# Mutational analysis of a nanobody against an FCB group monooxygenase

A methionine on one of the target's helices marks the site studied here, where its flexible, nonpolar side chain lies among valines, with charged residues nearby. The target was a monooxygenase from the FCB group, and the binder was a 114-residue nanobody. All structures and binding outcomes below came from computation, and none was measured.

Target sequence: MQAQLITYQLKDISQAEYLKQMVEPDAPIIAKVQGLISKTWLTDVAKNTFGGFYLWENKAAMDNFMHSDLVKAVVSRPYVTNVSSVDFEVNERASQITRGIPLMSSAANA

Starting nanobody: DVQLQESGGGLVQAGGSLRLSCAASGSTVSDLFIGWWRQAPGKEREFVARIDTDGSTELADSVKGRFTISIDSAENTLALQMNRLKPEDTAVYYCFAIKSRFYWGQGTQVTVSS

In silico complex, binder last:
């Protein structure tokens, strides 16, 4: 299991346009990415910093996402700048104790 | 781990030319989504040019027809040929790549005098 934090800053775009042009269209696409367990969308308007915290089934799924057309498009959008990423292996035992791994049923995991 | 090192920046007069290079280690450049971004004084970093893994290229509208991006597979380097330079092209130029992470070089200064 791999955790990933991706952050970026915005330029020359309002919050409403950012939500409409990026967040709303990209969220359904990201939800279908193979091997994604979850994404928490992150916002700090005061620091002009936005992004997501991702949980991946494995590093290979994360790596495939990083090479995807979606990520290439995101980093090339004129209003996206200062992109950054960091990733970690997940301590699954400790994370289960603190409810850091989403619970999934067989029907919900499809 | 990928490491990126820019070179070729400097001072040039308006209308002149400059060629930037980005040396990559830890990966073959043709396996990377790789490109150039720049940051002018008091401005935010902006996209300049990129090459995808399939060899397709994209340039920002402000540099189309003046800049050319290419890969030298023998040297494992990315190049940016900058022609007909303008004072507005003055910036720190950064090499950027995607593999498992986002990778930034340290940047190289380009100064275009009028």
């Amino acid at each position: 299991m791999q955790a990933q934090l991706i952050t970026y800053q915005l330029k020359d775009i309002s919050q409403a346009e950012y939500l409409k042009q990026m967040v709303e269209p990209d969220a359904p696409i990201i939800a279908k990415v193979q091997g994604l367990i979850s994404k928490t969308w992150l916002t700090d308007v005061a620091k002009n910093t936005f992004g997501g915290f991702y949980l991946w089934e494995n590093k290979a799924a994360m790596d495939n996402f990083m090479h995807s057309d979606l990520v290439k498009a995101v980093v090339s959008r004129p209003y996206v700048t200062n992109v950054s990423s960091v990733d970690f292996e997940v301590n699954e035992r400790a994370s289960q104790i603190t409810r850091g791994i989403p619970l999934m049923s067989s029907a919900a995991n499809a | 781990d990928v490491q990126l090192q820019e070179s070729g920046g400097g001072l040039v007069q308006a209308g002149g030319s400059l060629r930037l290079s980005c040396a990559a280690s830890g990966s073959t450049v043709s396996d990377l989504f790789i490109g150039w971004w720049r940051q002018a004084p008091g401005k935010e970093r902006e996209f300049v040019a990129r090459i995808d893994t399939d060899g397709s290229t994209e340039l920002a509208d402000s540099v189309k027809g003046r800049f050319t991006i290419s890969i030298d597979s023998a040297e494992n380097t990315l190049a940016l040929q900058m022609n007909r330079l303008k004072p507005e092209d003055t910036a720190v130029y950064y090499c950027f790549a995607i593999k498992s992470r986002f990778y930034w070089g340290q940047g190289t200064q380009v100064t275009v005098s009028s």

Residues are numbered sequentially along each chain, not by an antibody scheme. In the starting model, the nanobody's CDR3 lay across the target's helix and strand residues, CDR1 and CDR2 met the helical side, and the framework reached target K11 and T81. Each design mutated the current lead, initially the starting nanobody, and was compared with it.

Design 1. T53S+K99M was computed to be favorable and became the current lead. Before and after, CDR2 position 53 only grazed target K72, and CDR3 position 99 only grazed target M66 and H67. Nanobody R101 gained contact with target V86 and a hydrogen bond to the backbone of target D87. The benefit may have been indirect and could not be assigned to either mutation.

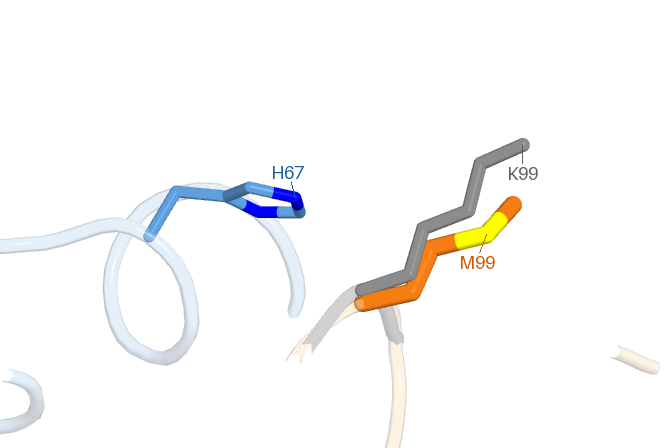
K99M beside target H67, with the old side chain in gray, the new one in orange and the target in blue. Only one of the repeated predictions is pictured each time, with dashes for its possible hydrogen bonds; the description keeps to bonds found in a majority of the models.

Design 2. F102V was predicted to be very harmful. This CDR3 phenylalanine had nestled among target I6, M66, V71, V75, V83, S84 and S85, with a backbone hydrogen bond to S85. The variant could not be placed reliably on the target, probably because valine, though nonpolar, is too small to span this pocket.

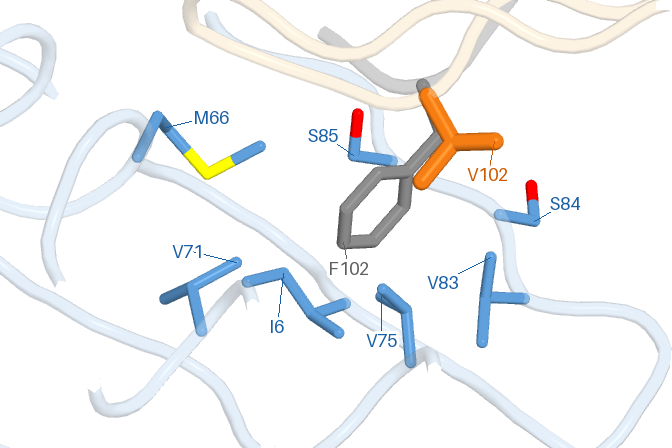
F102V laid onto the earlier pose, among target I6, M66, V71, V75, V83 and S85.

Design 3. With F33I+F96W, the modelled interface deteriorated sharply. F33 in CDR1 had rested against target K72 and V75, and F96 in CDR3 against target V75 and V83. No dependable binding geometry remained. Losing one ring or enlarging the other could each have spoiled the fit around V75.

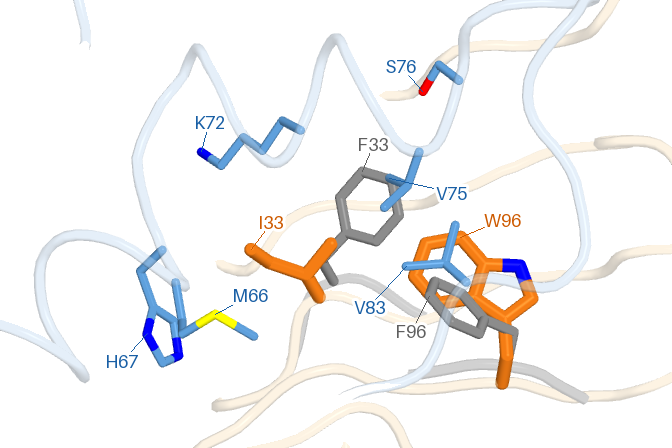
F33I+F96W near target K72, V75, S76 and V83.

Design 4. F33M+F102I was far inferior by the score. Aliphatic side chains replaced the ring on target K72 and V75 and the ring in the pocket, leaving the nanobody's position uncertain. Hydrophobicity alone appeared insufficient, although the two effects were not separated.

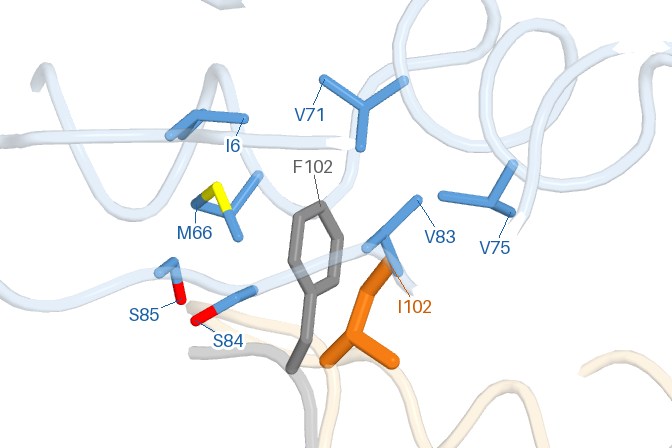
F102I laid onto the earlier pose, among target I6, M66, V71, V75 and V83.

Design 5. D52A+F102L was predicted to bind much more weakly. D52 in CDR2 had formed a salt bridge with target K72, which alanine cannot make, and leucine removed the ring from the pocket. No credible complex emerged, so the value of the salt bridge itself stayed unknown.

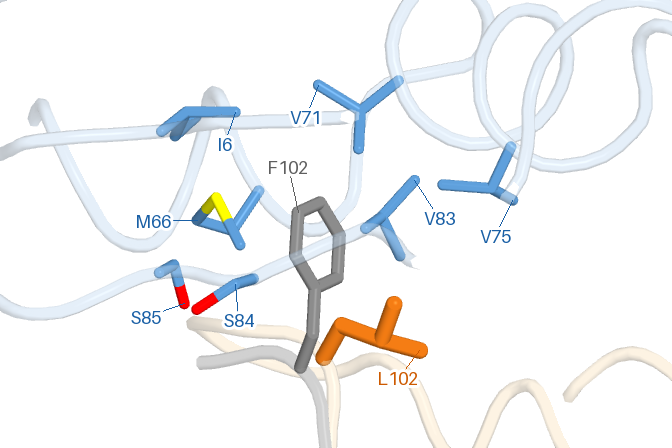
F102L laid onto the earlier pose, with target M66, V71, V75, V83 and S85.

Design 6. R50V+F102P was computed to be strongly unfavorable, with no trustworthy placement. R50 in CDR2 had hydrogen-bonded to target S76, which valine's side chain cannot do. Proline is compact and lacks a backbone NH, so it may have compromised both the pocket filling and the pairing with target S85.

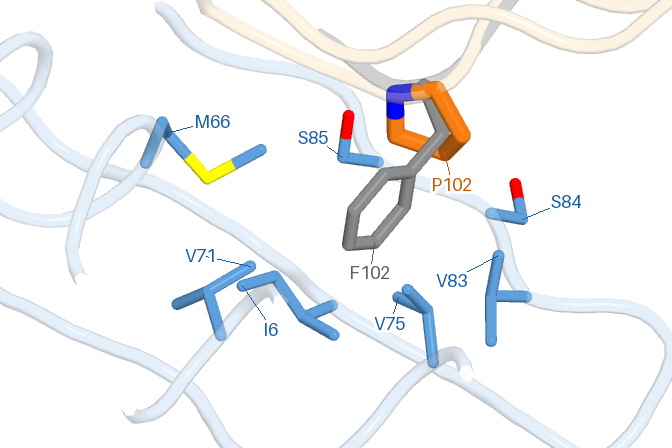
F102P laid onto the earlier pose, near target M66, V75, V83, S84 and S85.

Design 7. S100H improved the modelled interface and was carried forward. The CDR3 serine had hydrogen-bonded to target K59 and D63, whereas histidine lightly brushed target K59, M62, D63, M66, H67 and D87. Broader coverage of this partly charged rim may have outweighed the lost bonds, but such faint contacts offered no firm explanation.

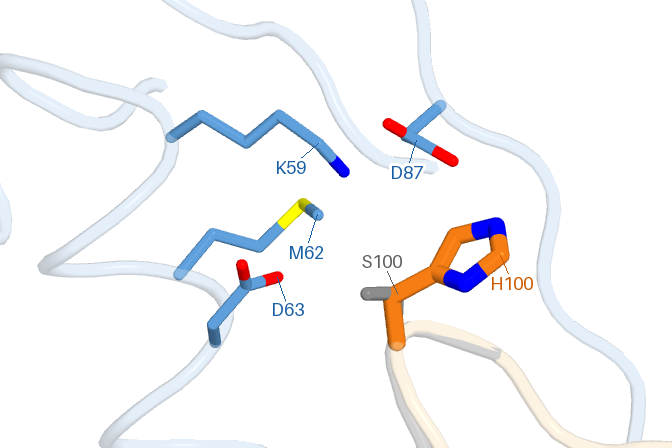
S100H with target K59, M62, D63 and D87.

Design 8. F33Y was inferior to the current lead by the score. Tyrosine retained the contacts with target K72 and V75 and added a hydrogen bond to target S76. However, nanobody F96 lost its contact with target V75, and nanobody R101 with target V86. Accommodating the hydroxyl may have shifted the interface enough to cancel the new bond's value.

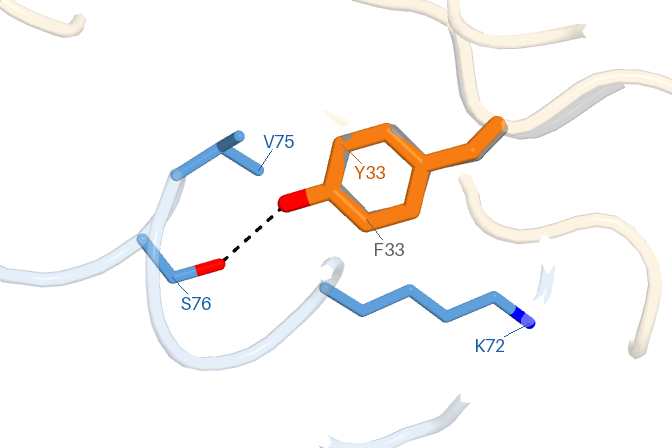
F33Y beside target K72, V75 and S76.

Design 9. F33M+F96T was predicted to be severely harmful. It removed both rings flanking target V75, and the complex could no longer be modelled reliably. A flexible methionine and a small, polar threonine presumably covered this nonpolar patch poorly, though their individual costs were unresolved.

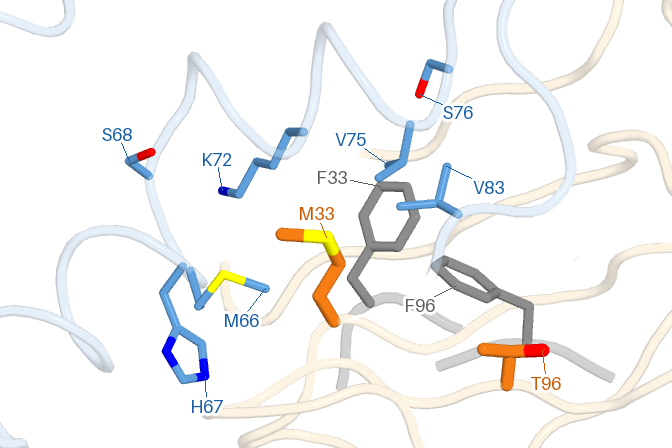
F33M+F96T near target M66, K72, V75, S76 and V83.

Design 10. F102L alone was predicted to weaken binding greatly. The nanobody again had no well-defined position, showing that this mutation could account for design 5 without D52A. Branched leucine probably could not reproduce a flat ring's reach from the target's helical M66 and V71 to its strand at S85.

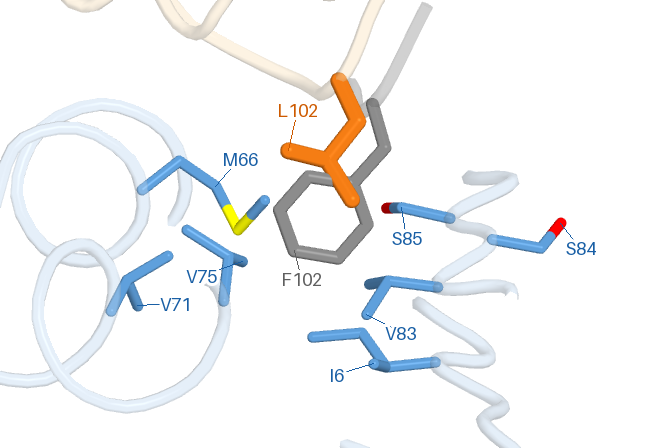
F102L among target I6, M66, V71, V75, V83 and S85.

Design 11. With F102Y, the modelled interface deteriorated drastically. The ring was retained, yet no convincing binding arrangement was found. The pocket lined by target I6, M66, V71, V75 and V83 may have lacked room or a polar partner for the hydroxyl.

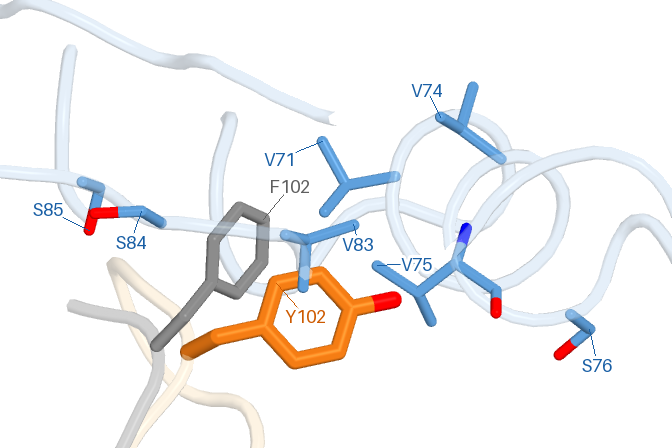
F102Y laid onto the earlier pose, near target V71, V74, V75, V83 and S85.

Design 12. F33Y+R101G was computed to be unfavorable. Y33 again bonded to target S76, while nanobody R50 lost its bond there and nanobody I98 lost contact with target M66. Glycine at CDR3 position 101 gave up the contact with target V86 and the salt bridge and hydrogen bond to target D87, merely skimming target M66 and S85. Since F33Y was already unfavorable alone, the cost of R101G was unclear.

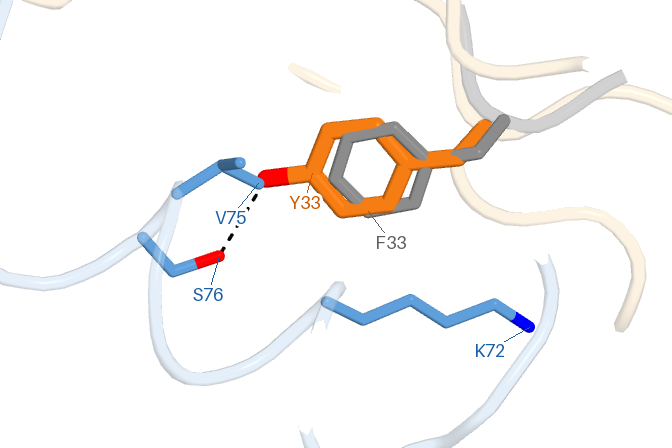
F33Y with target K72, V75 and S76.

Design 13. I98L+F102D scored as far inferior and yielded no reliable complex. I98 in CDR3 had lain against target M66 and V75. Placing a charged aspartate in the nonpolar pocket was the likelier cause, but I98L was not tested separately.

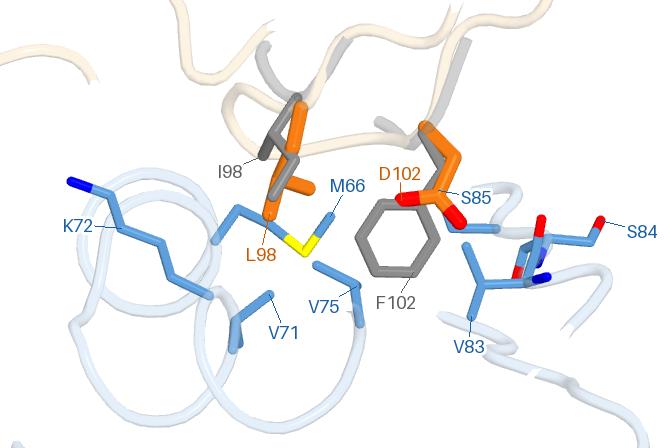
I98L+F102D laid onto the earlier pose, near target M66, V71, V75, V83 and S85.

Design 14. I98V+M99G was predicted to bind more tightly and became the current lead. Valine touched target M66, V71 and V75 only lightly, where isoleucine had pressed on M66 and V75. Position 99 remained marginal to target M66 and H67. Framework W37 regained a contact with target T81, while nanobody R101 lost target V86. Smaller residues may have let CDR3 settle better, though neither mutation could be credited alone.

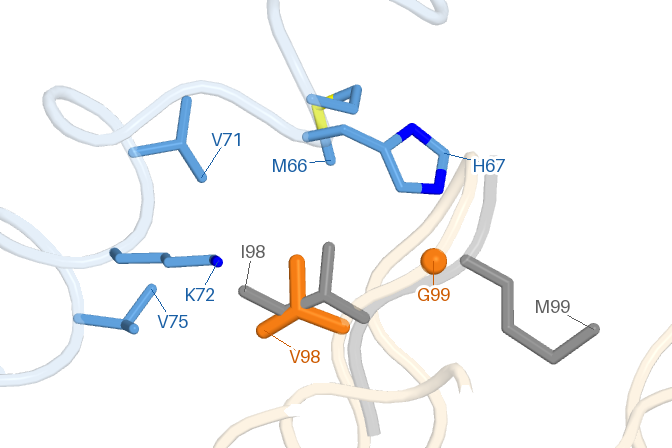
I98V+M99G beside target M66, H67, V71, K72 and V75.

Design 15. G99K, restoring the original lysine, was predicted to be harmful. Both residues made only glancing contact with target M66 and H67, so the contacts did not explain the result. Together with design 1, it suggested that lysine suited this position poorly, perhaps through its charge or its effect on the loop.

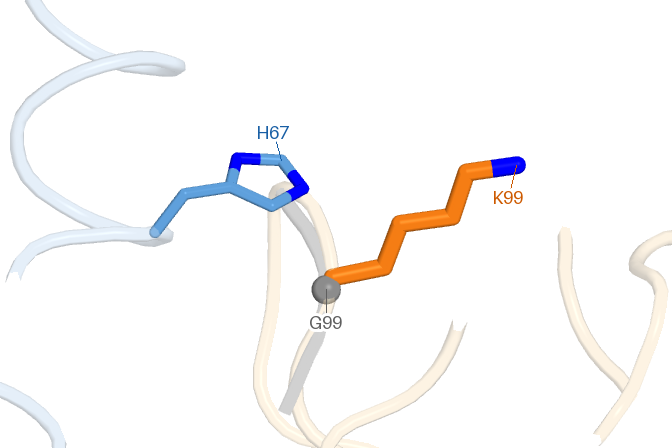
G99K beside target H67.

Design 16. H100G+R101T was computed to be highly unfavorable. In the current lead, H100 rested on target D63 and R101 formed a salt bridge with target D87. G100 scarcely reached the rim, and T101 instead hydrogen-bonded to the backbone of target S85. Nanobody F102 lost its own backbone bond to S85, suggesting that the pair had disturbed its seating.

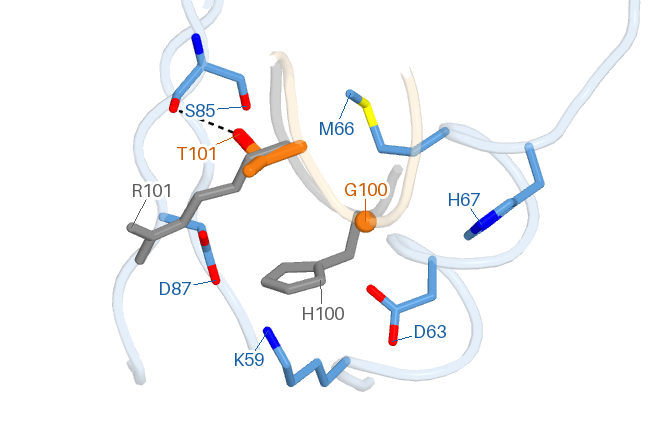
H100G+R101T with target K59, D63, M66, H67, S85 and D87.

Design 17. H100Y+F102L was predicted to bind far more weakly, and its placement was unreliable. Tyrosine replaced the histidine against target D63, and leucine again replaced the pocket ring. Because F102L had been so damaging alone, little could be inferred about H100Y.

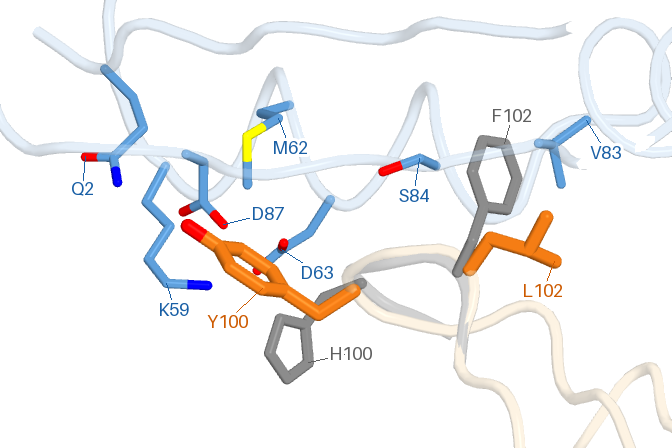
H100Y+F102L laid onto the earlier pose, near target K59, M62, D63, V83 and D87.

Design 14 was the best overall. It differed from the start by T53S+I98V+K99G+S100H, was far superior by the score and had a confidently predicted interface.

Final nanobody: DVQLQESGGGLVQAGGSLRLSCAASGSTVSDLFIGWWRQAPGKEREFVARIDSDGSTELADSVKGRFTISIDSAENTLALQMNRLKPEDTAVYYCFAVGHRFYWGQGTQVTVSS

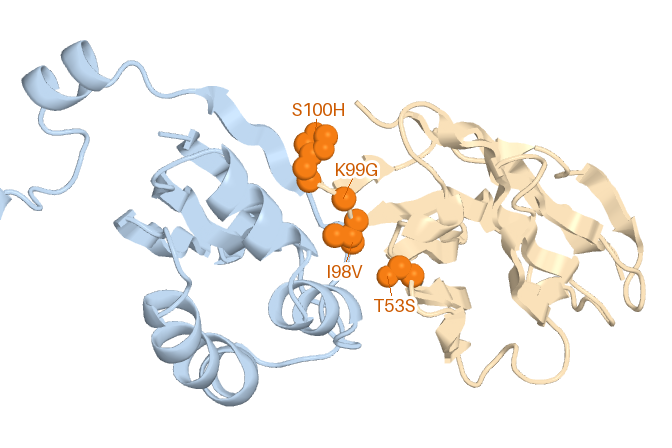
The final complex, with the target in pale blue, the nanobody in pale orange and the side chains that differ from the start as orange spheres.

Above all, the predictions favored phenylalanine at nanobody position 102, filling the target pocket of I6, M66, V71, V75 and V83 and bonding through its backbone to target S85. Every design that replaced it fared far worse, even with leucine or tyrosine alone. Phenylalanine was also preferred to tyrosine at nanobody position 33, against target K72 and V75. Nanobody F96 on target V83 appeared worth keeping, though it was only mutated alongside F33.

Around this core, the favored model paired nanobody D52 with target K72, R101 with target D87 and R50 with target S76, although none of these pairings was tested in isolation. The framework contacts with target K11, T81, N82 and V83 were not probed. The predictions favored histidine over serine at nanobody position 100, beside target D63, and a small valine and glycine together at 98 and 99. They argued against lysine at 99, against removing the side chains at 100 and 101 together, and against adding hydroxyls to the rings at 33 and 102.